Designing a minibinder against a bacterial DUF3052 domain-containing protein

Target sequence: MTELFKKLNYKNQETILVVNPPESFEVELDVISERTGIIRNLNQTGAIEFALIFLTKQAEIDTIIPEIMPKLRGDALLWMCYPKGTSKKYTCDFNRDTGWDILRNSGLESVRMVAIDSDWSALRFRKTEYIKK

Starting binder: QSLWSAMFALAELLIEANDSVEIEFSGRDPRSRSEQFRRILAESPGVSAEERALFERIMRRLQ

This is the structural model for those sequences.
């Protein structure tokens, strides 16, 4: 298991959902595929315990969140991955301050941020019921 | 600027300066969060003087 998936708190989930990964991320997926099944389309699963969702546009967030919420099981790890401000390859086309409001209005809260690589950051959202009192 | 906006700006600054950092937002009082940001900055020797000035400017917004 790579250092990246340790940072992402992968805990031997039997499957992970990975939506729209950049080509540069495929080497990480090749490595973790020895430990877990990789599902690339939300419609191919009814239950999510670990997800990496790569996005650049507000519409992508607004579309996927209502579909993913009923499938999140338990204390699922939901990573919203978005371009760094310093990326020369990608532009983040949503407001990084308010663009997450749909998640907050859906009972999630941001709890952790890590770097995926030089182009992508990941922000973990967690069901508020699992965040300490 | 909201508390979230200030914390997010600090987290972005630190992660862009050092890919090894991991930023925790939950379960911490404001003092512990400020200590986390300052500790990470101290452990990131490649941060420029300009970036340190930006860090301090954003930290003032957290007050």
């Amino acid at each position: 298991m790579t250092e990246l998936f340790k940072k992402l708190n992968y805990k031997n989930q039997e499957t992970i959902l990975v939506v729209n990964p950049p080509e540069s991320f495929e080497v990480e997926l090749d490595v973790i595929s020895e430990r877990t099944g990789i599902i690339r389309n939300l419609n191919q699963t009814g239950a999510i315990e670990f997800a990496l969702i790569f996005l650049t546009k507000q519409a992508e967030i607004d579309t996927i969140i209502p579909e993913i919420m009923p499938k999140l099981r338990g204390d699922a790890l939901l990573w919203m991955c978005y371009p760094k401000g310093t990326s020369k390859k990608y532009t983040c086309d949503f407001n990084r301050d308010t663009g997450w409001d749909i998640l907050r209005n859906s009972g999630l809260e941001s709890v952790r941020m890590v770097a995926i690589d030089s182009d992508w950051s990941a922000l973990r959202f967690r069901k508020t019921e699992y965040i300490k009192k | 600027q909201s508390l979230w906006s200030a914390m997010f700006a600090l987290a972005e600054l630190l992660i862009e300066a050092n890919d090894s950092v991991e930023i925790e937002f939950s379960g911490r009082d404001p003092r512990s969060r400020s200590e986390q940001f300052r500790r990470i900055l101290a452990e990131s020797p490649g941060v420029s003087a300009e970036e340190r000035a930006l860090f301090e400017r954003i930290m003032r917004r957290l007050q």

Every structure here is a prediction, and every binding outcome is computed from such structures rather than measured.

1. The binder mutant D19L/I23F/F25L is strongly disfavored by the calculation relative to the start, which remains the working design. In the binder's loop, D19 originally forms a salt bridge with target K84, while I23 and F25 make backbone hydrogen bonds to target M113 and V111. The mutant cannot be placed reliably. Losing the charge pair may contribute, but the three effects cannot be separated.

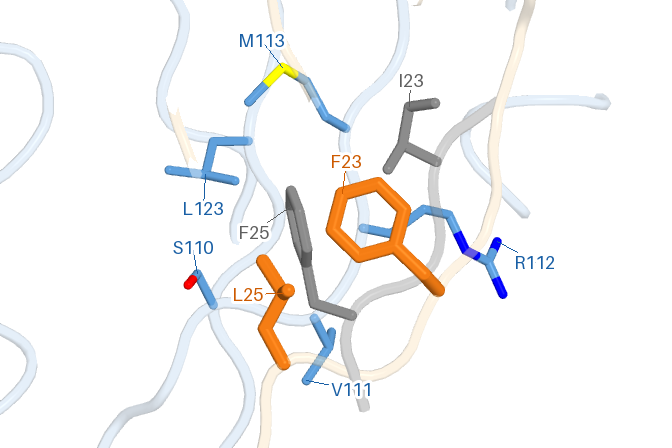
I23F and F25L near target V111, R112 and M113, with old side chains gray, new ones orange and target residues blue. Dashes in these pictures mark polar contacts in a single prediction; the text counts only contacts that most of the models share.

2. With F8Y/E16D, predicted binding is much weaker. In the binder's first helix, F8 rests against target Y82, R96 and M113, and E16 hydrogen-bonds to the backbone of target G85. One substitution adds a hydroxyl to a packed ring and the other shortens an acid, but without a dependable model of the complex neither can be singled out.

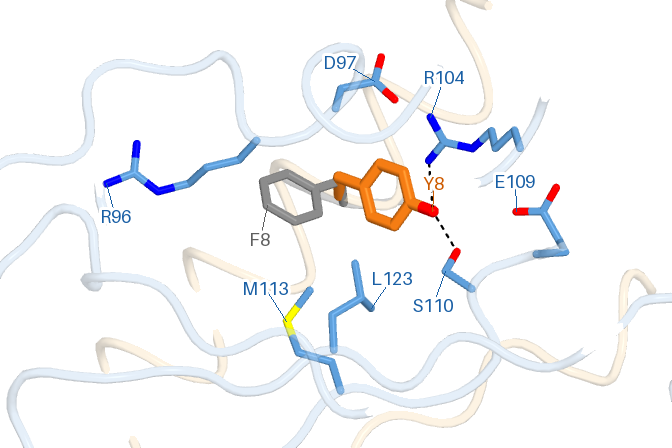
F8Y among target R96, D97, M113 and L123.

3. S5A/E22V leaves predicted binding about the same and is not adopted. Alanine gives up the hydrogen bond from binder S5 to target D97. Valine stays against target K7, R112 and V114 but cannot form the salt bridge to R112, and binder E12 also loses its bridge to target R96. These polar contacts seem dispensable here, perhaps because water competes for them.

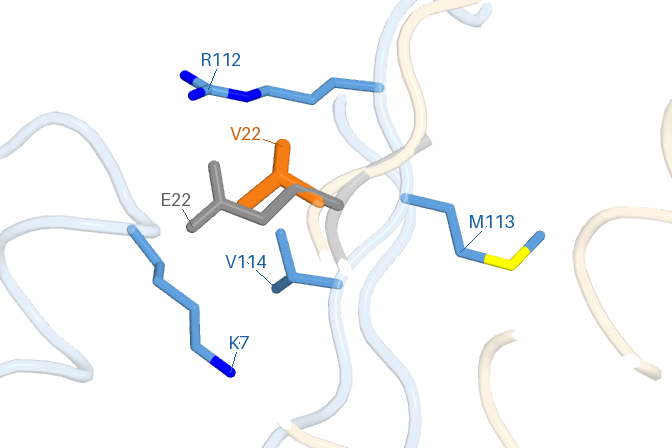
E22V beside target K7, R112 and V114.

4. E12N/I15V is expected to be a much stronger binder and becomes the working design. In the first helix, N12 trades glutamate's salt bridge with target R96 for hydrogen bonds to target Y82, D97 and the R96 backbone. The smaller V15 still meets target M113 and A115, while binder F8 shifts from M113 toward target W100 and S110. An amide can both donate and accept hydrogen bonds, which plausibly suits this polar site, although valine may share the credit.

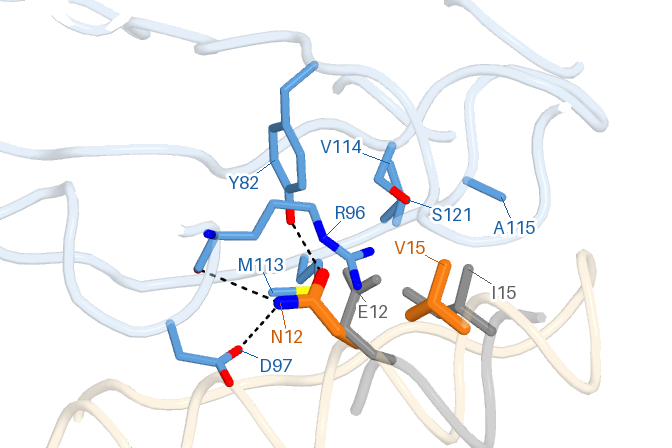
E12N and I15V with target Y82, R96, D97, M113 and A115.

5. The calculation favors E16D/I23V, and both substitutions are carried forward. D16 keeps the bond to the target G85 backbone and the salt bridge to target R96 that E16 makes in the working design, and adds contact with target T86. V23 preserves the backbone pairing with target M113, while binder V15 gains a backbone hydrogen bond to target K84. Shorter side chains may let the binder settle closer. Since E16D is accommodated here, F8Y becomes the likelier problem in mutant 2, though the background differs.

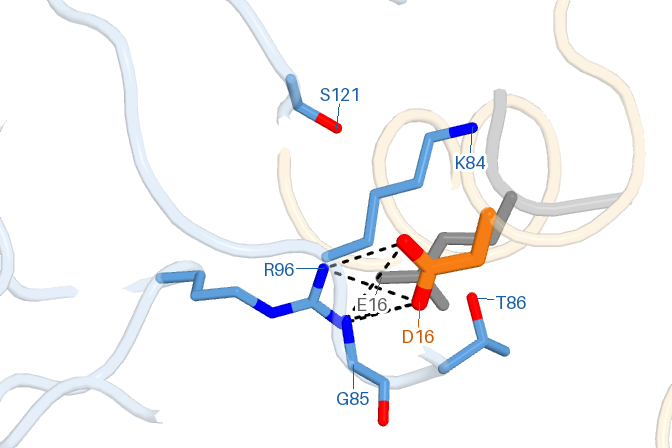
E16D beside target K84, G85, T86 and R96.

6. Predicted binding is weaker for W4N/F25L/M59I. Binder W4 lies against target R104 and S110, whereas N4 finds no lasting partner. In the loop, L25 retains the backbone bond to target V111 but no longer reaches target S110 or L123. Binder position 59, in the third helix, has no persistent target contact as either residue. Reduced packing is a reasonable explanation, but an effect on the binder's fold is also possible.

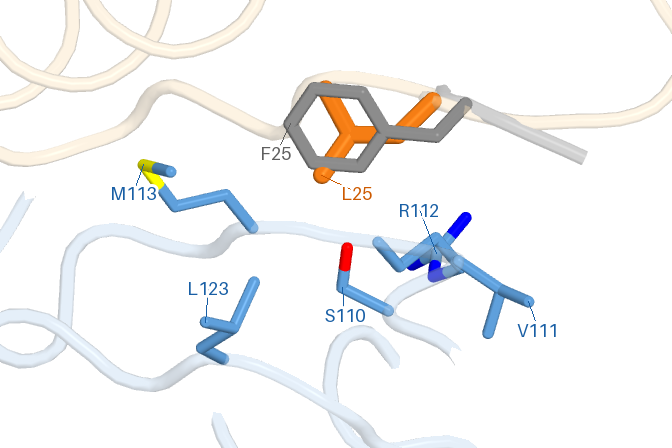
F25L against target S110, V111, R112, M113 and L123.

7. F25L/E56D makes little difference to the prediction, so the working design stays. L25 again loses target L123 but holds the target strand from S110 to M113, and binder position 56 sits outside the interface. An aromatic ring therefore seems unnecessary at position 25, which points to the accompanying substitutions, or the combinations, as the trouble in mutants 1 and 6.

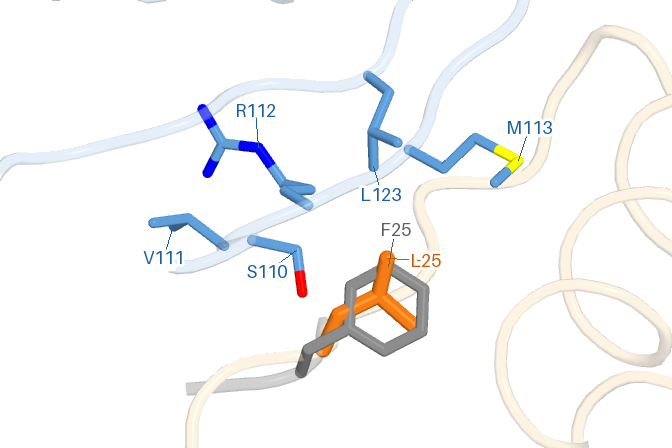
F25L with target residues S110 to M113 and L123.

8. W4Y/E22D/V23R is expected to be a far weaker binder. Beforehand, W4 touches target R104 and S110, E22 pairs with target R112, and V23 bonds through its backbone to target M113. The mutant has no trustworthy bound position. Shortening the acid and placing a long, charged arginine next to it could disturb the loop's pairing with the target strand, but that is conjecture.

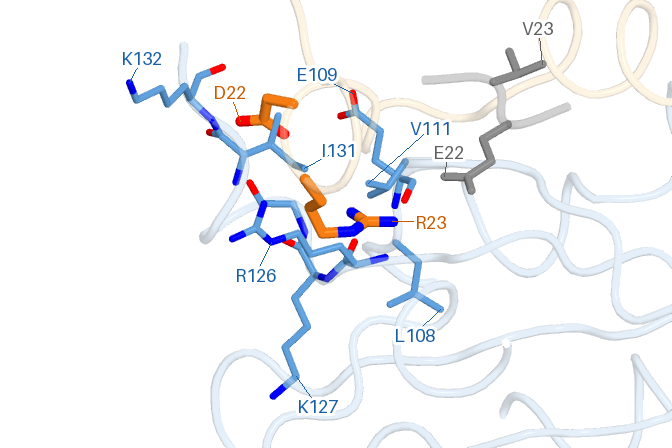
E22D and V23R laid onto the earlier design's pose, with target E109, V111, R126 and K127.

9. For N12Y/E22I, predicted binding is much weaker. Y12 keeps the bond to the target R96 backbone and reaches target W100, but gives up the hydrogen bonds to target Y82 and D97. Binder F8 and A9 also lose contact with D97, suggesting that the bulky ring displaces the helix. I22 loses the salt bridge to target R112, but a similar loss is tolerated in mutant 3, making tyrosine the stronger suspect.

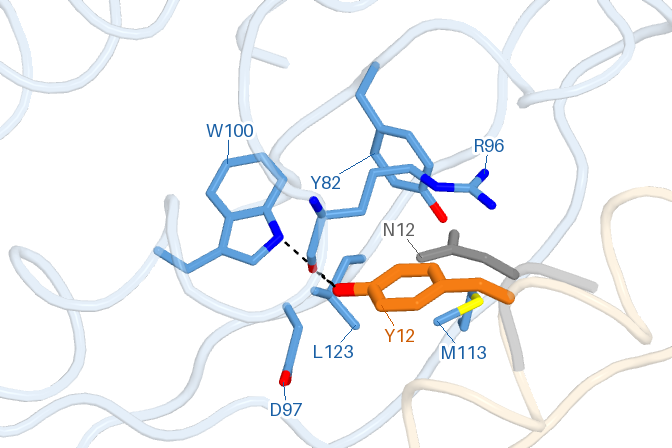
N12Y among target Y82, R96, D97 and W100.

10. The calculation strongly disfavors F8Q/V21Y. Binder F8 sits against target D97, W100, S110 and L123, while loop residue V21 only grazes target M113, V114 and A115. No reliable complex emerges for the mutant. Polar glutamine may suit the partly hydrophobic patch poorly, or tyrosine may crowd the loop.

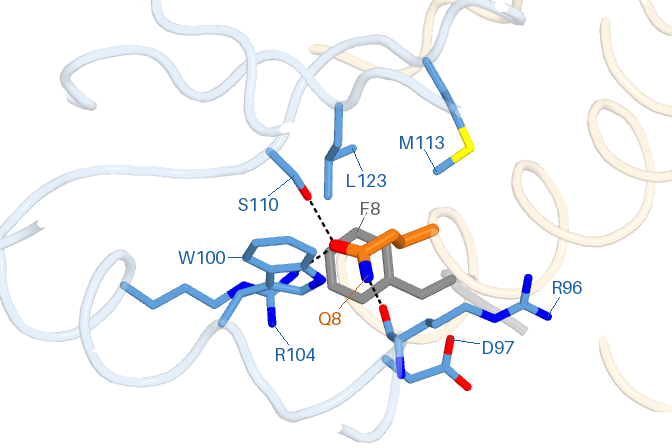
F8Q near target D97, W100, S110 and L123.

11. With Q1M/W4E, predicted binding is essentially unchanged, and neither substitution is kept. M1 loses the hydrogen bond from the binder's first residue to target D101. E4 replaces tryptophan's packing with a salt bridge to target R104, but also brings its negative charge near that of D101. The gains and losses may cancel.

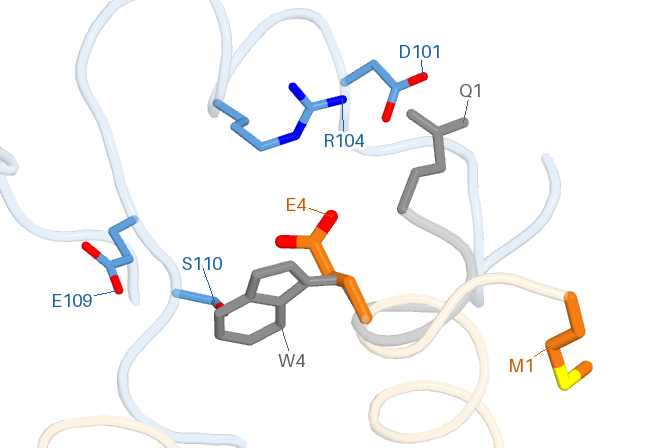
Q1M and W4E with target D101, R104 and S110.

12. F8L/E24D/F25L is favored by the calculation and becomes the working design. L8 keeps target D97 and L123 but lets go of W100 and S110. D24 loses a salt bridge to target R112 and only brushes target V111. L25 retains its backbone bond to V111 while losing target M113 and L123. These contacts do not explain the improvement. Because F25L appears in the neutral mutant 7, the other substitutions or the combination may be responsible.

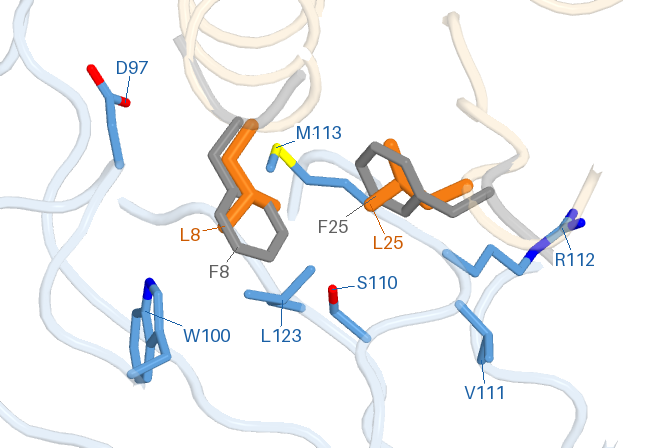
F8L and F25L with target D97, W100, V111, M113 and L123.

13. S34A/L41A is expected to be a weaker binder. Both positions lie in the binder's second helix, and neither has a sustained target contact before or after, so the interface offers no explanation. Trimming leucine to alanine might loosen the helical packing that supports the binding surface.

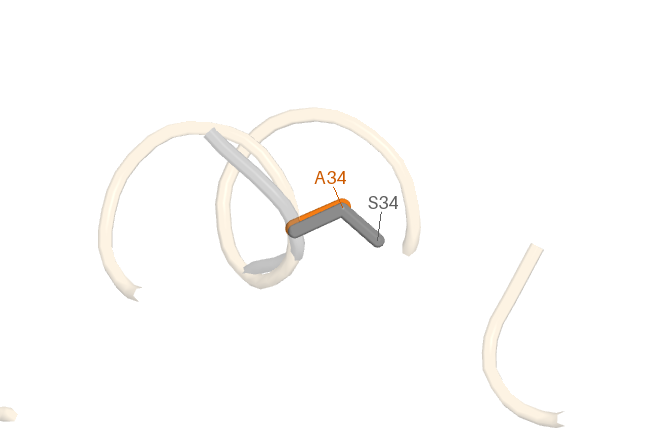
S34A in the binder, with no target residue close enough to draw.

14. The calculation is indifferent to W4N/E51R, and the working design stands. N4 touches target R104 as tryptophan does, and binder position 51, in the third helix, stays off the interface. Binder D16 gains a backbone hydrogen bond to target T86. Together with mutant 11, this suggests that position 4 does not need a large ring, and that W4N alone may not explain mutant 6.

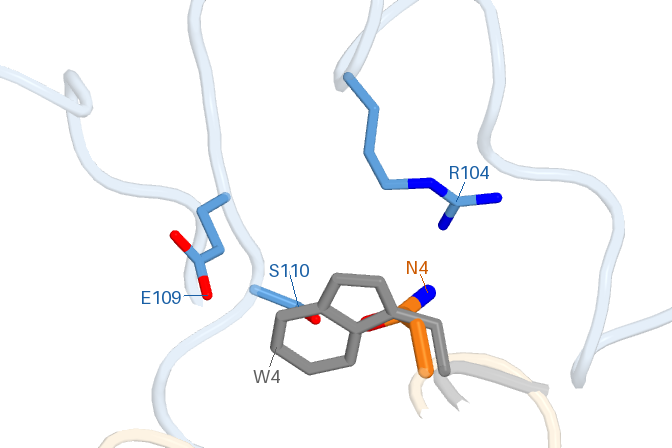
W4N beside target R104, E109 and S110.

15. N12E/D16E, which restores two starting residues, makes predicted binding far weaker. E12 bonds to target Y82 and forms a salt bridge with target R96, but loses the hydrogen bonds to target D97 and the R96 backbone. E16 lacks aspartate's bridge to R96, and binder L8 and A9 lose contact with D97. A negative charge at position 12 may repel D97 and compete with position 16 for the arginine. This agrees with mutants 4 and 5, although none of the three isolates a substitution.

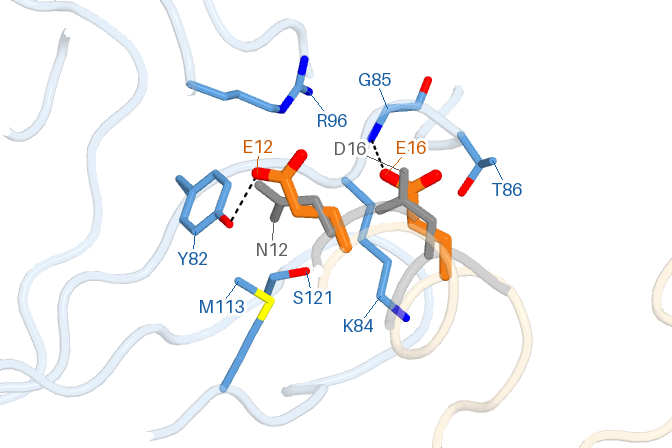
N12E and D16E among target Y82, K84, G85, T86 and R96.

16. L8R/V21W/R28E is heavily disfavored by the calculation. Binder L8 nestles against target D97 and L123, whereas V21 only skims the target strand and R28 makes glancing contact with target I131 and K132. The mutant's placement is too uncertain to interpret. As in mutant 10, a polar residue at position 8 accompanies a large ring at 21, so either could be at fault, as could the charge reversal at 28.

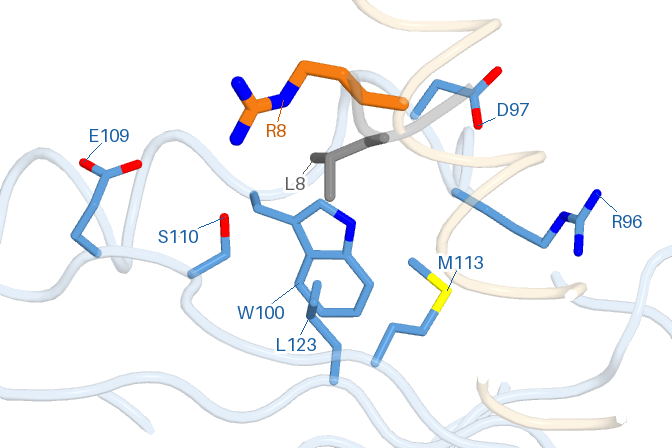
L8R laid onto the earlier design's pose, near target D97, W100 and L123.

17. Q1M/W4E/S34A is predicted to bind about as well as the working design and is not kept. M1 loses a faint contact with target T98, E4 again forms a salt bridge with target R104, and A34 remains outside the interface. In the binder's loop, V21 gains a backbone bond to target A115 as D19 loses one to target K7. The tolerance of S34A here suggests that L41A is the costly substitution in mutant 13.

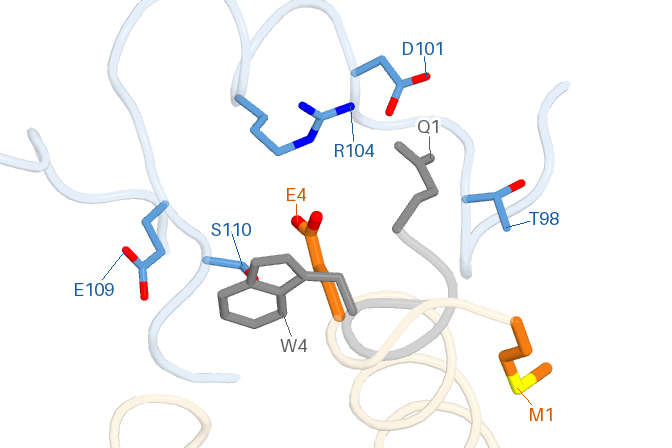
Q1M and W4E near target T98, D101 and R104.

The best design overall is mutant 12, which carries F8L/E12N/I15V/E16D/I23V/E24D/F25L and is expected to be a much stronger binder than the start.

Final binder: QSLWSAMLALANLLVDANDSVEVDLSGRDPRSRSEQFRRILAESPGVSAEERALFERIMRRLQ

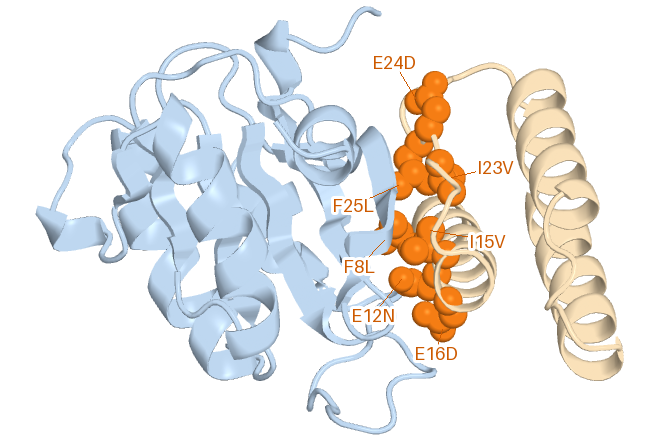
The final complex, with the target pale blue, the binder pale orange and side chains that differ from the start as orange spheres.

The predictions favor a binder whose first helix presents compact side chains to this target. At position 12 they prefer a small, neutral amide that hydrogen-bonds to target Y82, D97 and the R96 backbone. Alongside it, a short acid at 16 pairs with target R96 and bonds to the G85 backbone. Modest hydrophobic residues complete this face, with binder L8 against target L123, and binder A11 and V15 against target M113.

In the binder's loop, the favored arrangement pairs the backbone of V23, L25 and S26 with target M113 and V111, with leucine sufficient at 25. Binder D19 and E22 form salt bridges with target K84 and R112, though the latter seems replaceable. Binder positions 1 and 4 appear permissive.

Because substitutions always come in groups, the warnings are inferences. The predictions argue against glutamate or tyrosine at binder position 12, polar groups at 8, large rings at 21, bulky or charged residues at 23, removing the acid at 19, and trimming L41, even though that leucine lies outside the interface.